Side-chain substitutions in a minibinder designed against Rrp4

The target was the exosome complex component Rrp4 of Thermofilum pendens: MRGGAVTIHVKDRQIVAPGEFVGEQGRFRVEGQVFRVGRKYYSKVLGVVTVDEENRVVKVIPLKGKYFPVEGHIVVGKVVDIGFTSWEVDINSPYVAVLPVSEVTSRPVTISRNELSRILDVGDLILAKIVSFDLSKDPVLTIKESRLGKIPRGTLVEIPPQKVPRVIGRRGSMVSMIEDLLGVKLIVGQNGRIVVVGDDPQRVEIAVLAVRKIEAEAHTTGLTDRIKQFIEERLRS

The starting design was a helical minibinder of 63 residues: NRQKRALVNMLKYVFRDEGVPKKYEKELEEQAKDKTIEEILELGKKILKENGIDLLEYFERLL

Predicted structure:
Amino acid sequence: MRGGAVTIHVKDRQIVAPGEFVGEQGRFRVEGQVFRVGRKYYSKVLGVVTVDEENRVVKVIPLKGKYFPVEGHIVVGKVVDIGFTSWEVDINSPYVAVLPVSEVTSRPVTISRNELSRILDVGDLILAKIVSFDLSKDPVLTIKESRLGKIPRGTLVEIPPQKVPRVIGRRGSMVSMIEDLLGVKLIVGQNGRIVVVGDDPQRVEIAVLAVRKIEAEAHTTGLTDRIKQFIEERLRS
Amino acid sequence: NRQKRALVNMLKYVFRDEGVPKKYEKELEEQAKDKTIEEILELGKKILKENGIDLLEYFERLL
Repeated sequence: MRGGAVTIHVKDRQIVAPGEFVGEQGRFRVEGQVFRVGRKYYSKVLGVVTVDEENRVVKVIPLKGKYFPVEGHIVVGKVVDIGFTSWEVDINSPYVAVLPVSEVTSRPVTISRNELSRILDVGDLILAKIVSFDLSKDPVLTIKESRLGKIPRGTLVEIPPQKVPRVIGRRGSMVSMIEDLLGVKLIVGQNGRIVVVGDDPQRVEIAVLAVRKIEAEAHTTGLTDRIKQFIEERLRS
Repeated sequence: NRQKRALVNMLKYVFRDEGVPKKYEKELEEQAKDKTIEEILELGKKILKENGIDLLEYFERLL
């Protein structure tokens, strides 16, 4: 048997599940969506393995279209359950996140579902930061930083997380342009969720369509000018 | 465990994306309770195959 770091392992194009052993550090480097315990690498995700014999790299490639939590990311979450001391939050990921009450407020809070639901209730959208994640525990969120917290009523748009950087643009140029031209607010999660907030339903609709156009044309040049033209044309109709 | 839940959720995502009937999501959830991660993955692959979908080909379309 030949192969990368370990003989009982993964082959090119092999599907791996979360927690599955991928290999041991040795002749091949192991990259991608993996975690390490000592010298052994395990998959973080349901993914596919690629083996690059020339560069001696084994990589785990995740499913596209689903968000895989990354510490430090700012995400749009939806509250899906309320516990005694925390909320469970869907972050567009196979991993359900936890928002402890200590990450919402520093003041003492009566521990009860009724009191927690008065702060955040099932179905509420939040802008939150992932403060910790590994496969041994659920992702942990906070909203105690500036600009985080409950999201006002708005229109949710979901795109592949990999395309979020194009919606933001260099130094925020794309998102700012959309906001300025349409008079809307875009609350952008790195998990592929974008909330459009605005008073004019027509302008909100144009913003949603602009985001969808960015999603569809993300890999092309000249996109910023085309989005600007698209918005301006729709505003004249 | 969390890894099992994550695997089930990821397989359900593939089912929905490929138009697999919703009854199979419930079947996967129910059977997964007493299965290992390896068994859940094999069950998911079996369900997809019965519905004309090869999971590896699914990944290759996304790469």

The site on Rrp4 combined strand residues, including I15, G47 and V48, with loop residues such as P18, L46, L63, P94 and Y95, and also held the charged R13, K66 and D138. The binder met it mainly through helices 1 and 4. All structures and binding effects described here came from structure prediction, not from experiment. Each variant was made from, and compared with, the best design so far, termed the reference.

(1) Substituting L to W at position 11, in helix 1, left predicted affinity essentially unchanged. The leucine had rested against target L46, but the tryptophan could not be placed reliably, so the contacts did not explain this tolerance. The starting design remained the reference.

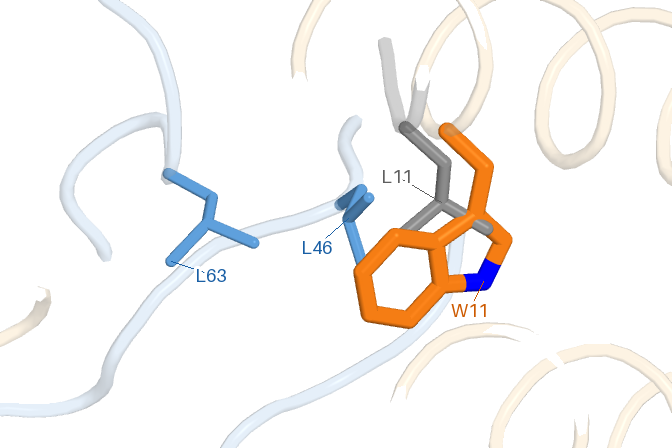
L to W at position 11, with the old side chain in gray, the new in orange, and target L46 and L63 in blue. Dashes in these pictures mark polar contacts in a single prediction; the description keeps to bonds found in a majority of the models.

(2) With Q to M at position 3, in helix 1, predicted affinity stayed about the same. Methionine kept the glutamine's contact with target P18 and also reached G19, F35 and L135. Losses elsewhere, including binder Y58 against target L63, may have offset this gain, and the substitution was not retained.

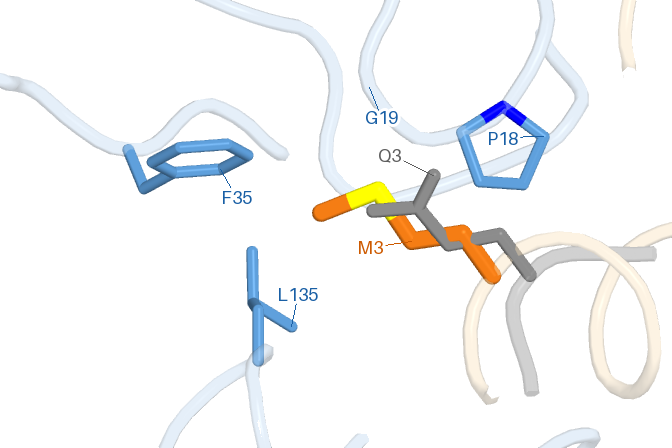
Q to M at position 3, beside target P18, G19, F35 and L135.

(3) Y to M at position 13, in helix 1, gave higher predicted affinity. Tyrosine had lain against target K66 alone, whereas methionine also met target L63, S93 and P94. A flexible, nonpolar chain probably fitted between these loops better than a rigid ring. This variant became the reference.

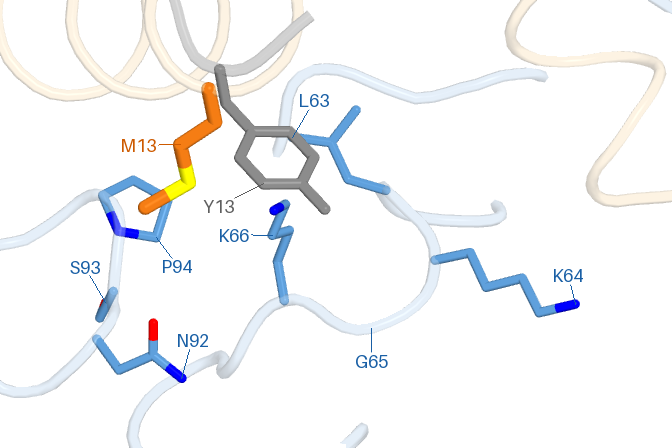
Y to M at position 13, among target L63, K66, S93 and P94.

(4) Predicted affinity was lower after F to L at position 59, in helix 4. The ring had spanned target I15, L46, G47, V48 and L63. No dependable pose emerged for the variant, but the smaller leucine presumably covered less of this hydrophobic patch.

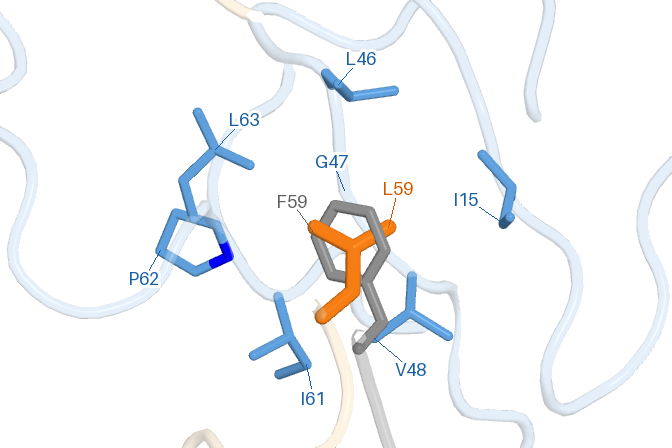
F to L at position 59, with target I15, L46, G47, V48 and L63.

(5) The variant with R to Q at position 2, early in helix 1, had far lower predicted affinity. Arginine had formed a salt bridge with target D138, hydrogen-bonded to the S136 backbone and lain along S136 and K137. Neutral glutamine may have given up the salt bridge without compensation, although its placement was uncertain.

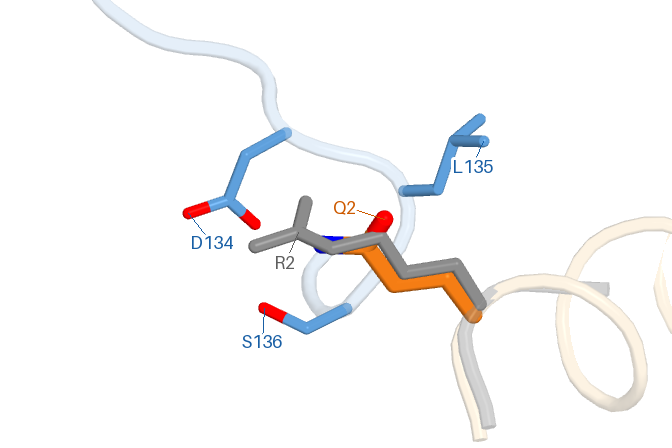
R to Q at position 2, near target D134, L135 and S136, with the old binder overlaid on the new pose.

(6) M to F at position 10, in helix 1, lowered predicted affinity sharply. Methionine had been surrounded by target P18, V45, L46, L63, P94 and Y95. The variant gave no trustworthy pose; plausibly this enclosed space could not accommodate a broad ring.

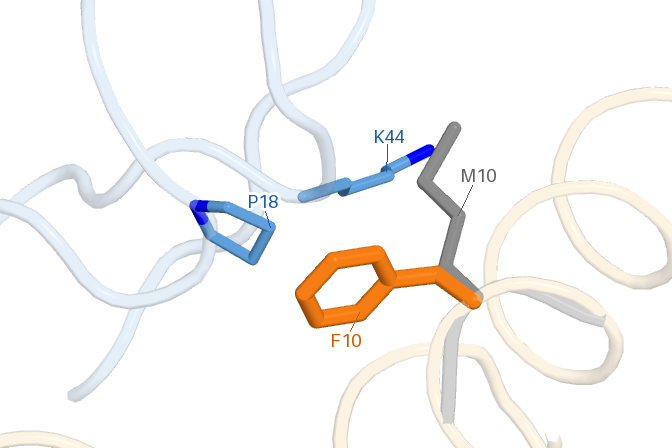
M to F at position 10, near target P18 and K44, with the old binder overlaid on the new pose.

(7) For L to V at position 63, the binder's last residue, predicted affinity was lower. Leucine had contacted target V48 and T50. Valine may have been too short to reach that strand, though the modelled complex was too uncertain to show this.

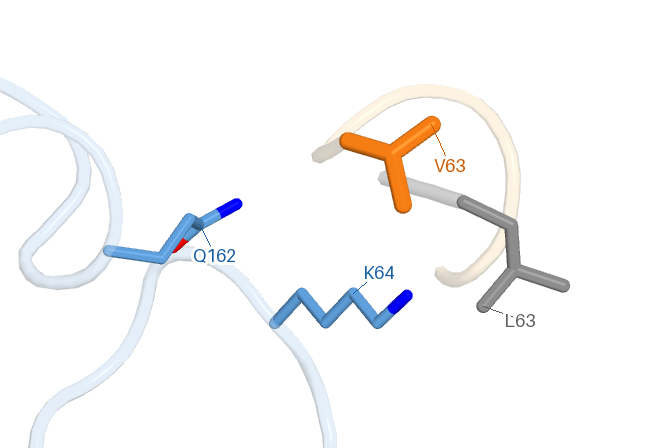
L to V at position 63, near target K64 and Q162, with the old binder overlaid on the new pose.

(8) L to Q at position 63 probably lowered predicted affinity. Glutamine only grazed target K64, in place of the leucine's contacts with V48 and T50, and helix 1 lost some packing against target L46 and L63. Together with the valine result, this suggested that the terminus benefited from both reach and nonpolar character.

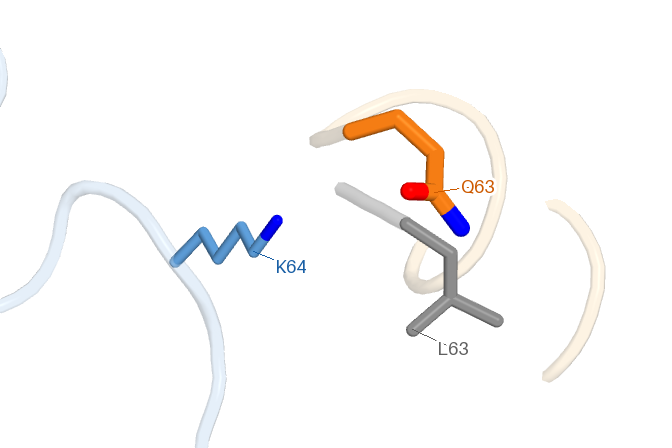
L to Q at position 63, near target K64, with the old binder overlaid on the new pose.

(9) Lower predicted affinity followed L to I at position 56, in helix 4. Leucine had touched target R13 and I15; isoleucine kept only I15, which the neighbouring binder L55 no longer reached. Branching close to the backbone may have disturbed the local fit, outweighing contacts gained elsewhere.

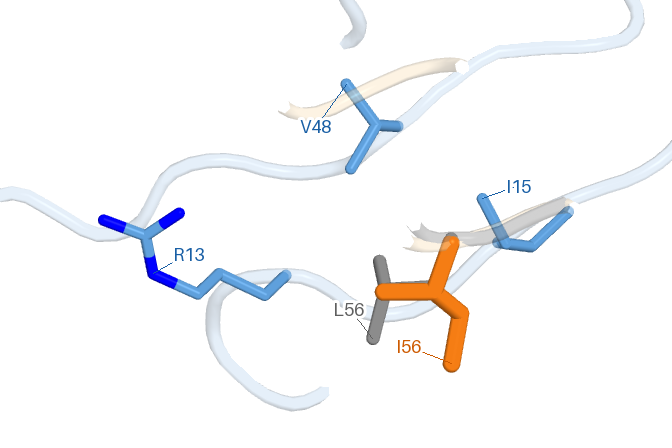
L to I at position 56, beside target R13, I15 and V48.

(10) N to I at position 9, in helix 1, resulted in lower predicted affinity. Asparagine had sat against target P94 and hydrogen-bonded to its backbone. The variant's pose was unresolved, but an isoleucine side chain cannot form that bond, a likely cause of the decline.

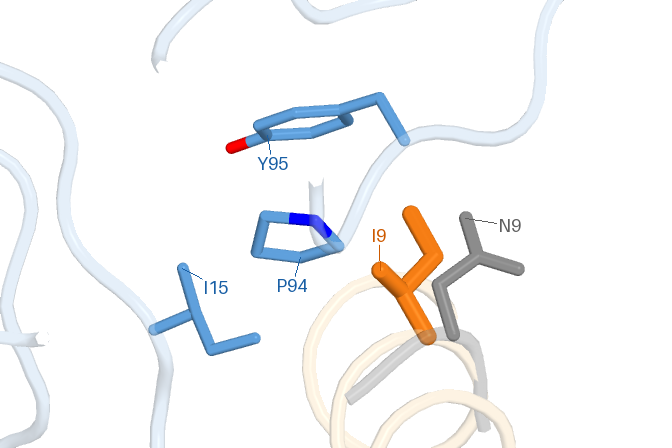
N to I at position 9, near target I15, P94 and Y95, with the old binder overlaid on the new pose.

(11) Predicted affinity was much lower with R to D at position 2. Aspartate could not reproduce the arginine's salt bridge with target D138 and might instead have been repelled by it. No reliable structure was available to check this interpretation.

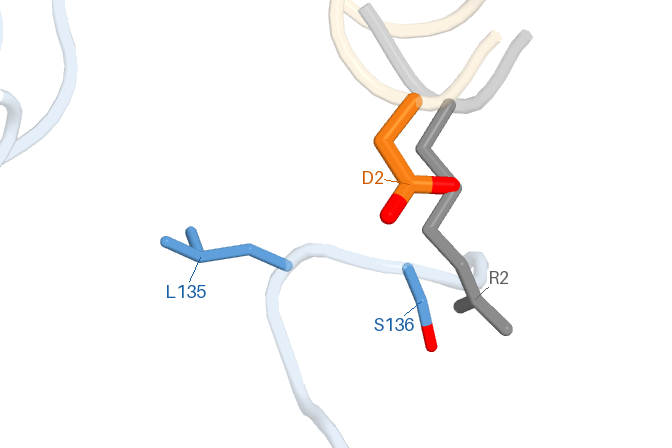
R to D at position 2, near target L135 and S136, with the old binder overlaid on the new pose.

(12) Substituting I to Y at position 37, in helix 3, gave far lower predicted affinity. Isoleucine had only brushed target A17 and P18, and tyrosine could not be positioned with confidence, so the contacts left the large effect unexplained. The ring might have crowded the interface or the binder's own helices.

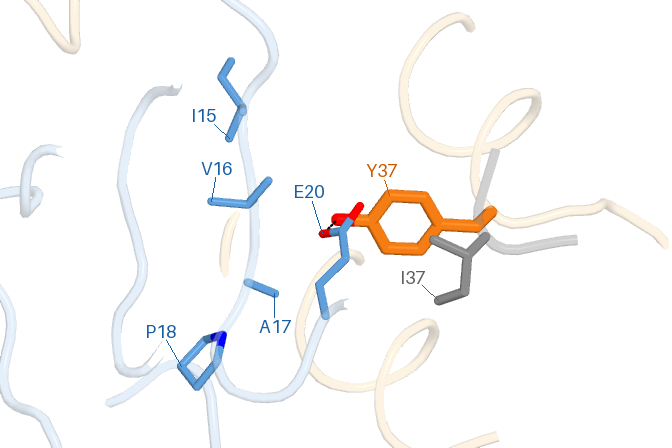
I to Y at position 37, beside target I15, A17 and P18.

(13) With Q to F at position 3, predicted affinity was higher. Phenylalanine retained target P18 and added G19 and F35. Methionine had reached these residues without benefit in an earlier background, so the advantage may have come from the ring's rigid shape or its aromatic pairing with F35. The variant, carrying F3 and M13, became the reference.

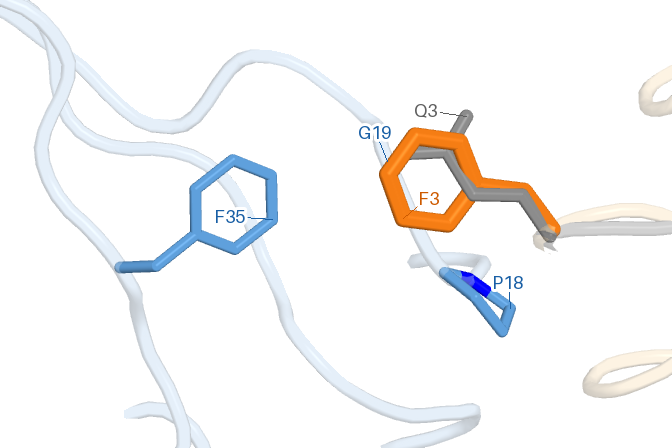
Q to F at position 3, near target P18, G19 and F35, with the old binder overlaid on the new pose.

(14) F to I at position 59 lowered predicted affinity. Isoleucine preserved contact with target G47, V48 and L63 but lost I15 and L46. As with leucine, a smaller aliphatic side chain seemed unable to replace the ring across this patch.

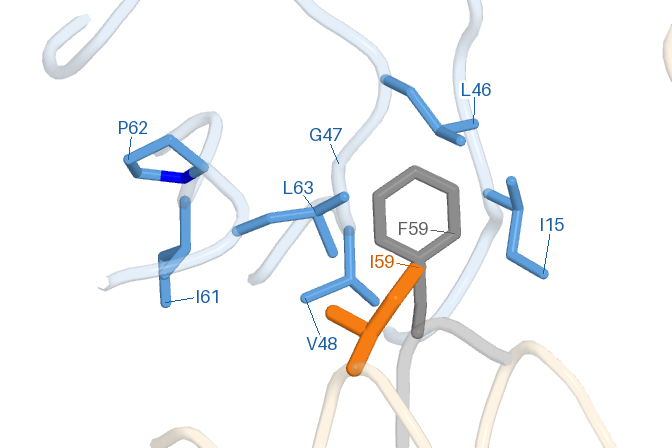
F to I at position 59, with target I15, L46, G47, V48 and L63.

(15) The variant with L to F at position 7, in helix 1, had lower predicted affinity. Both side chains met target A17, P18 and L46, so the added bulk found no new partner. Among other shifts, binder L41 left target I15 and binder E60 lost its salt bridge with target R13, suggesting that the ring altered how the binder sat.

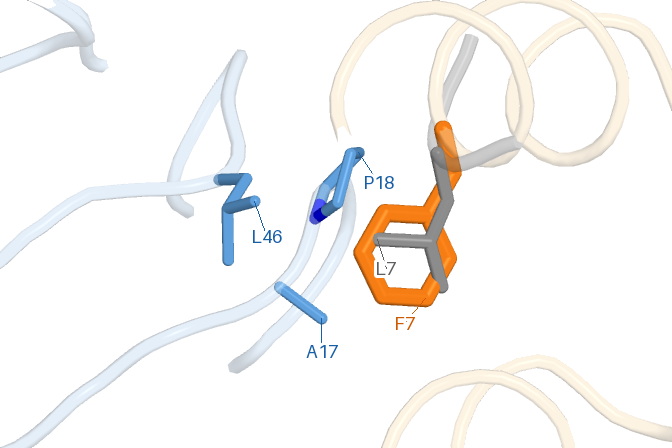
L to F at position 7, against target A17, P18 and L46.

(16) Predicted affinity was higher after R to I at position 2. In the current reference, arginine no longer made its earlier polar contacts and merely skimmed target L135. Isoleucine settled against target Y95, L135 and K137, apparently supplying nonpolar packing that glutamine and aspartate had been ill suited to offer. It joined F3 and M13 in the new reference.

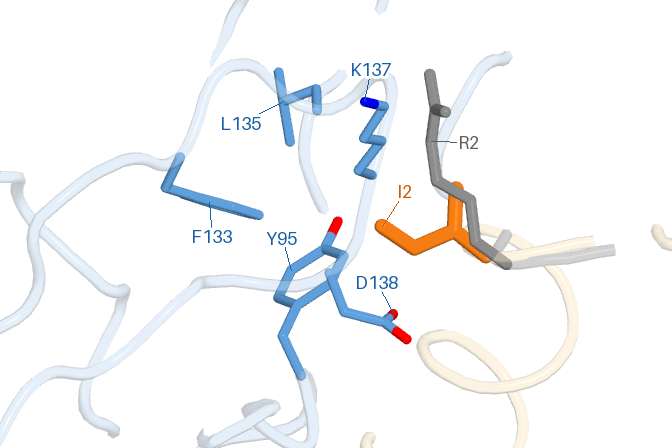
R to I at position 2, near target Y95, L135 and K137, with the old binder overlaid on the new pose.

(17) L to Q at position 56 made no appreciable difference to predicted affinity. Glutamine kept target I15 and exchanged packing against R13 for a hydrogen bond to its backbone. That bond, which isoleucine had lacked, may have balanced the loss. The reference kept its leucine.

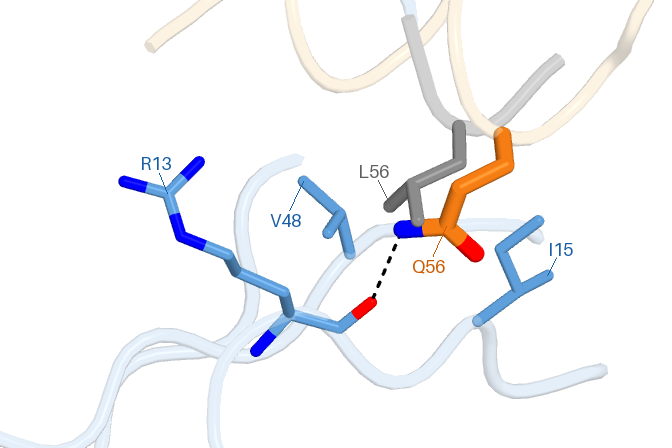
L to Q at position 56, beside target R13, I15 and V48.

(18) N to A at position 9 gave lower predicted affinity. Alanine still touched target P94 but lacked the hydrogen bond, while binder M13 lost target P94 and binder F3 lost target F35. Both substitutions at this position thus pointed to the value of the asparagine's bond to the backbone.

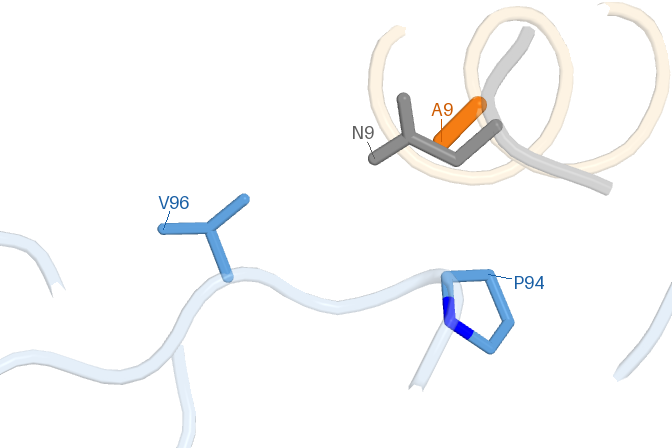
N to A at position 9, beside target P94 and V96.

The best design overall was variant 16, which combined R to I at position 2, Q to F at position 3 and Y to M at position 13. Its predicted affinity was far higher than that of the starting design, and its interface was modelled with moderate confidence.

Its sequence was: NIFKRALVNMLKMVFRDEGVPKKYEKELEEQAKDKTIEEILELGKKILKENGIDLLEYFERLL

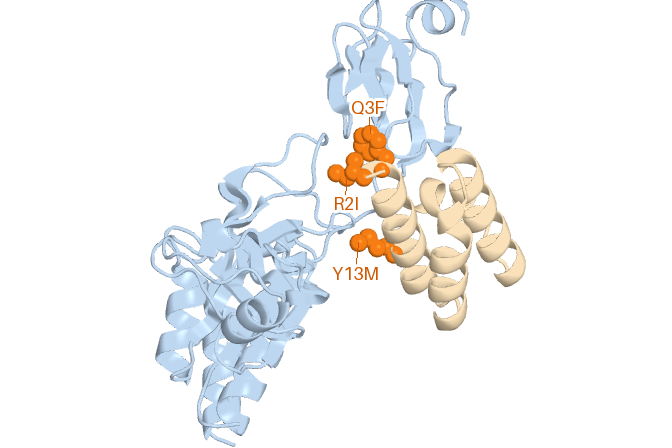
The final complex, with the target in pale blue, the binder in pale orange and the substituted side chains as orange spheres.

For this target, the predictions favored closely fitted nonpolar side chains along binder helix 1: isoleucine at position 2 against target Y95 and L135, an aromatic ring at 3 against target P18 and F35, leucine at 7 against target A17 and L46, and flexible methionines at 10 and 13 between target L63 and P94. They also favored asparagine at 9, bonded to the target P94 backbone. Salt bridges from binder R5 and D17 to target D138 and K66, respectively, accompanied this packing but were not tested.

In helix 4 and the terminus, the predictions preferred phenylalanine at 59 across the patch around target G47, and leucine at 63; position 56 accepted leucine or glutamine, each engaging target R13 and I15. They weighed against aromatic bulk at binder positions 7, 10 and 37, glutamine or aspartate at 2, loss of the hydrogen bond at 9, smaller aliphatic residues at 59, and branching near the backbone at 56 or 63.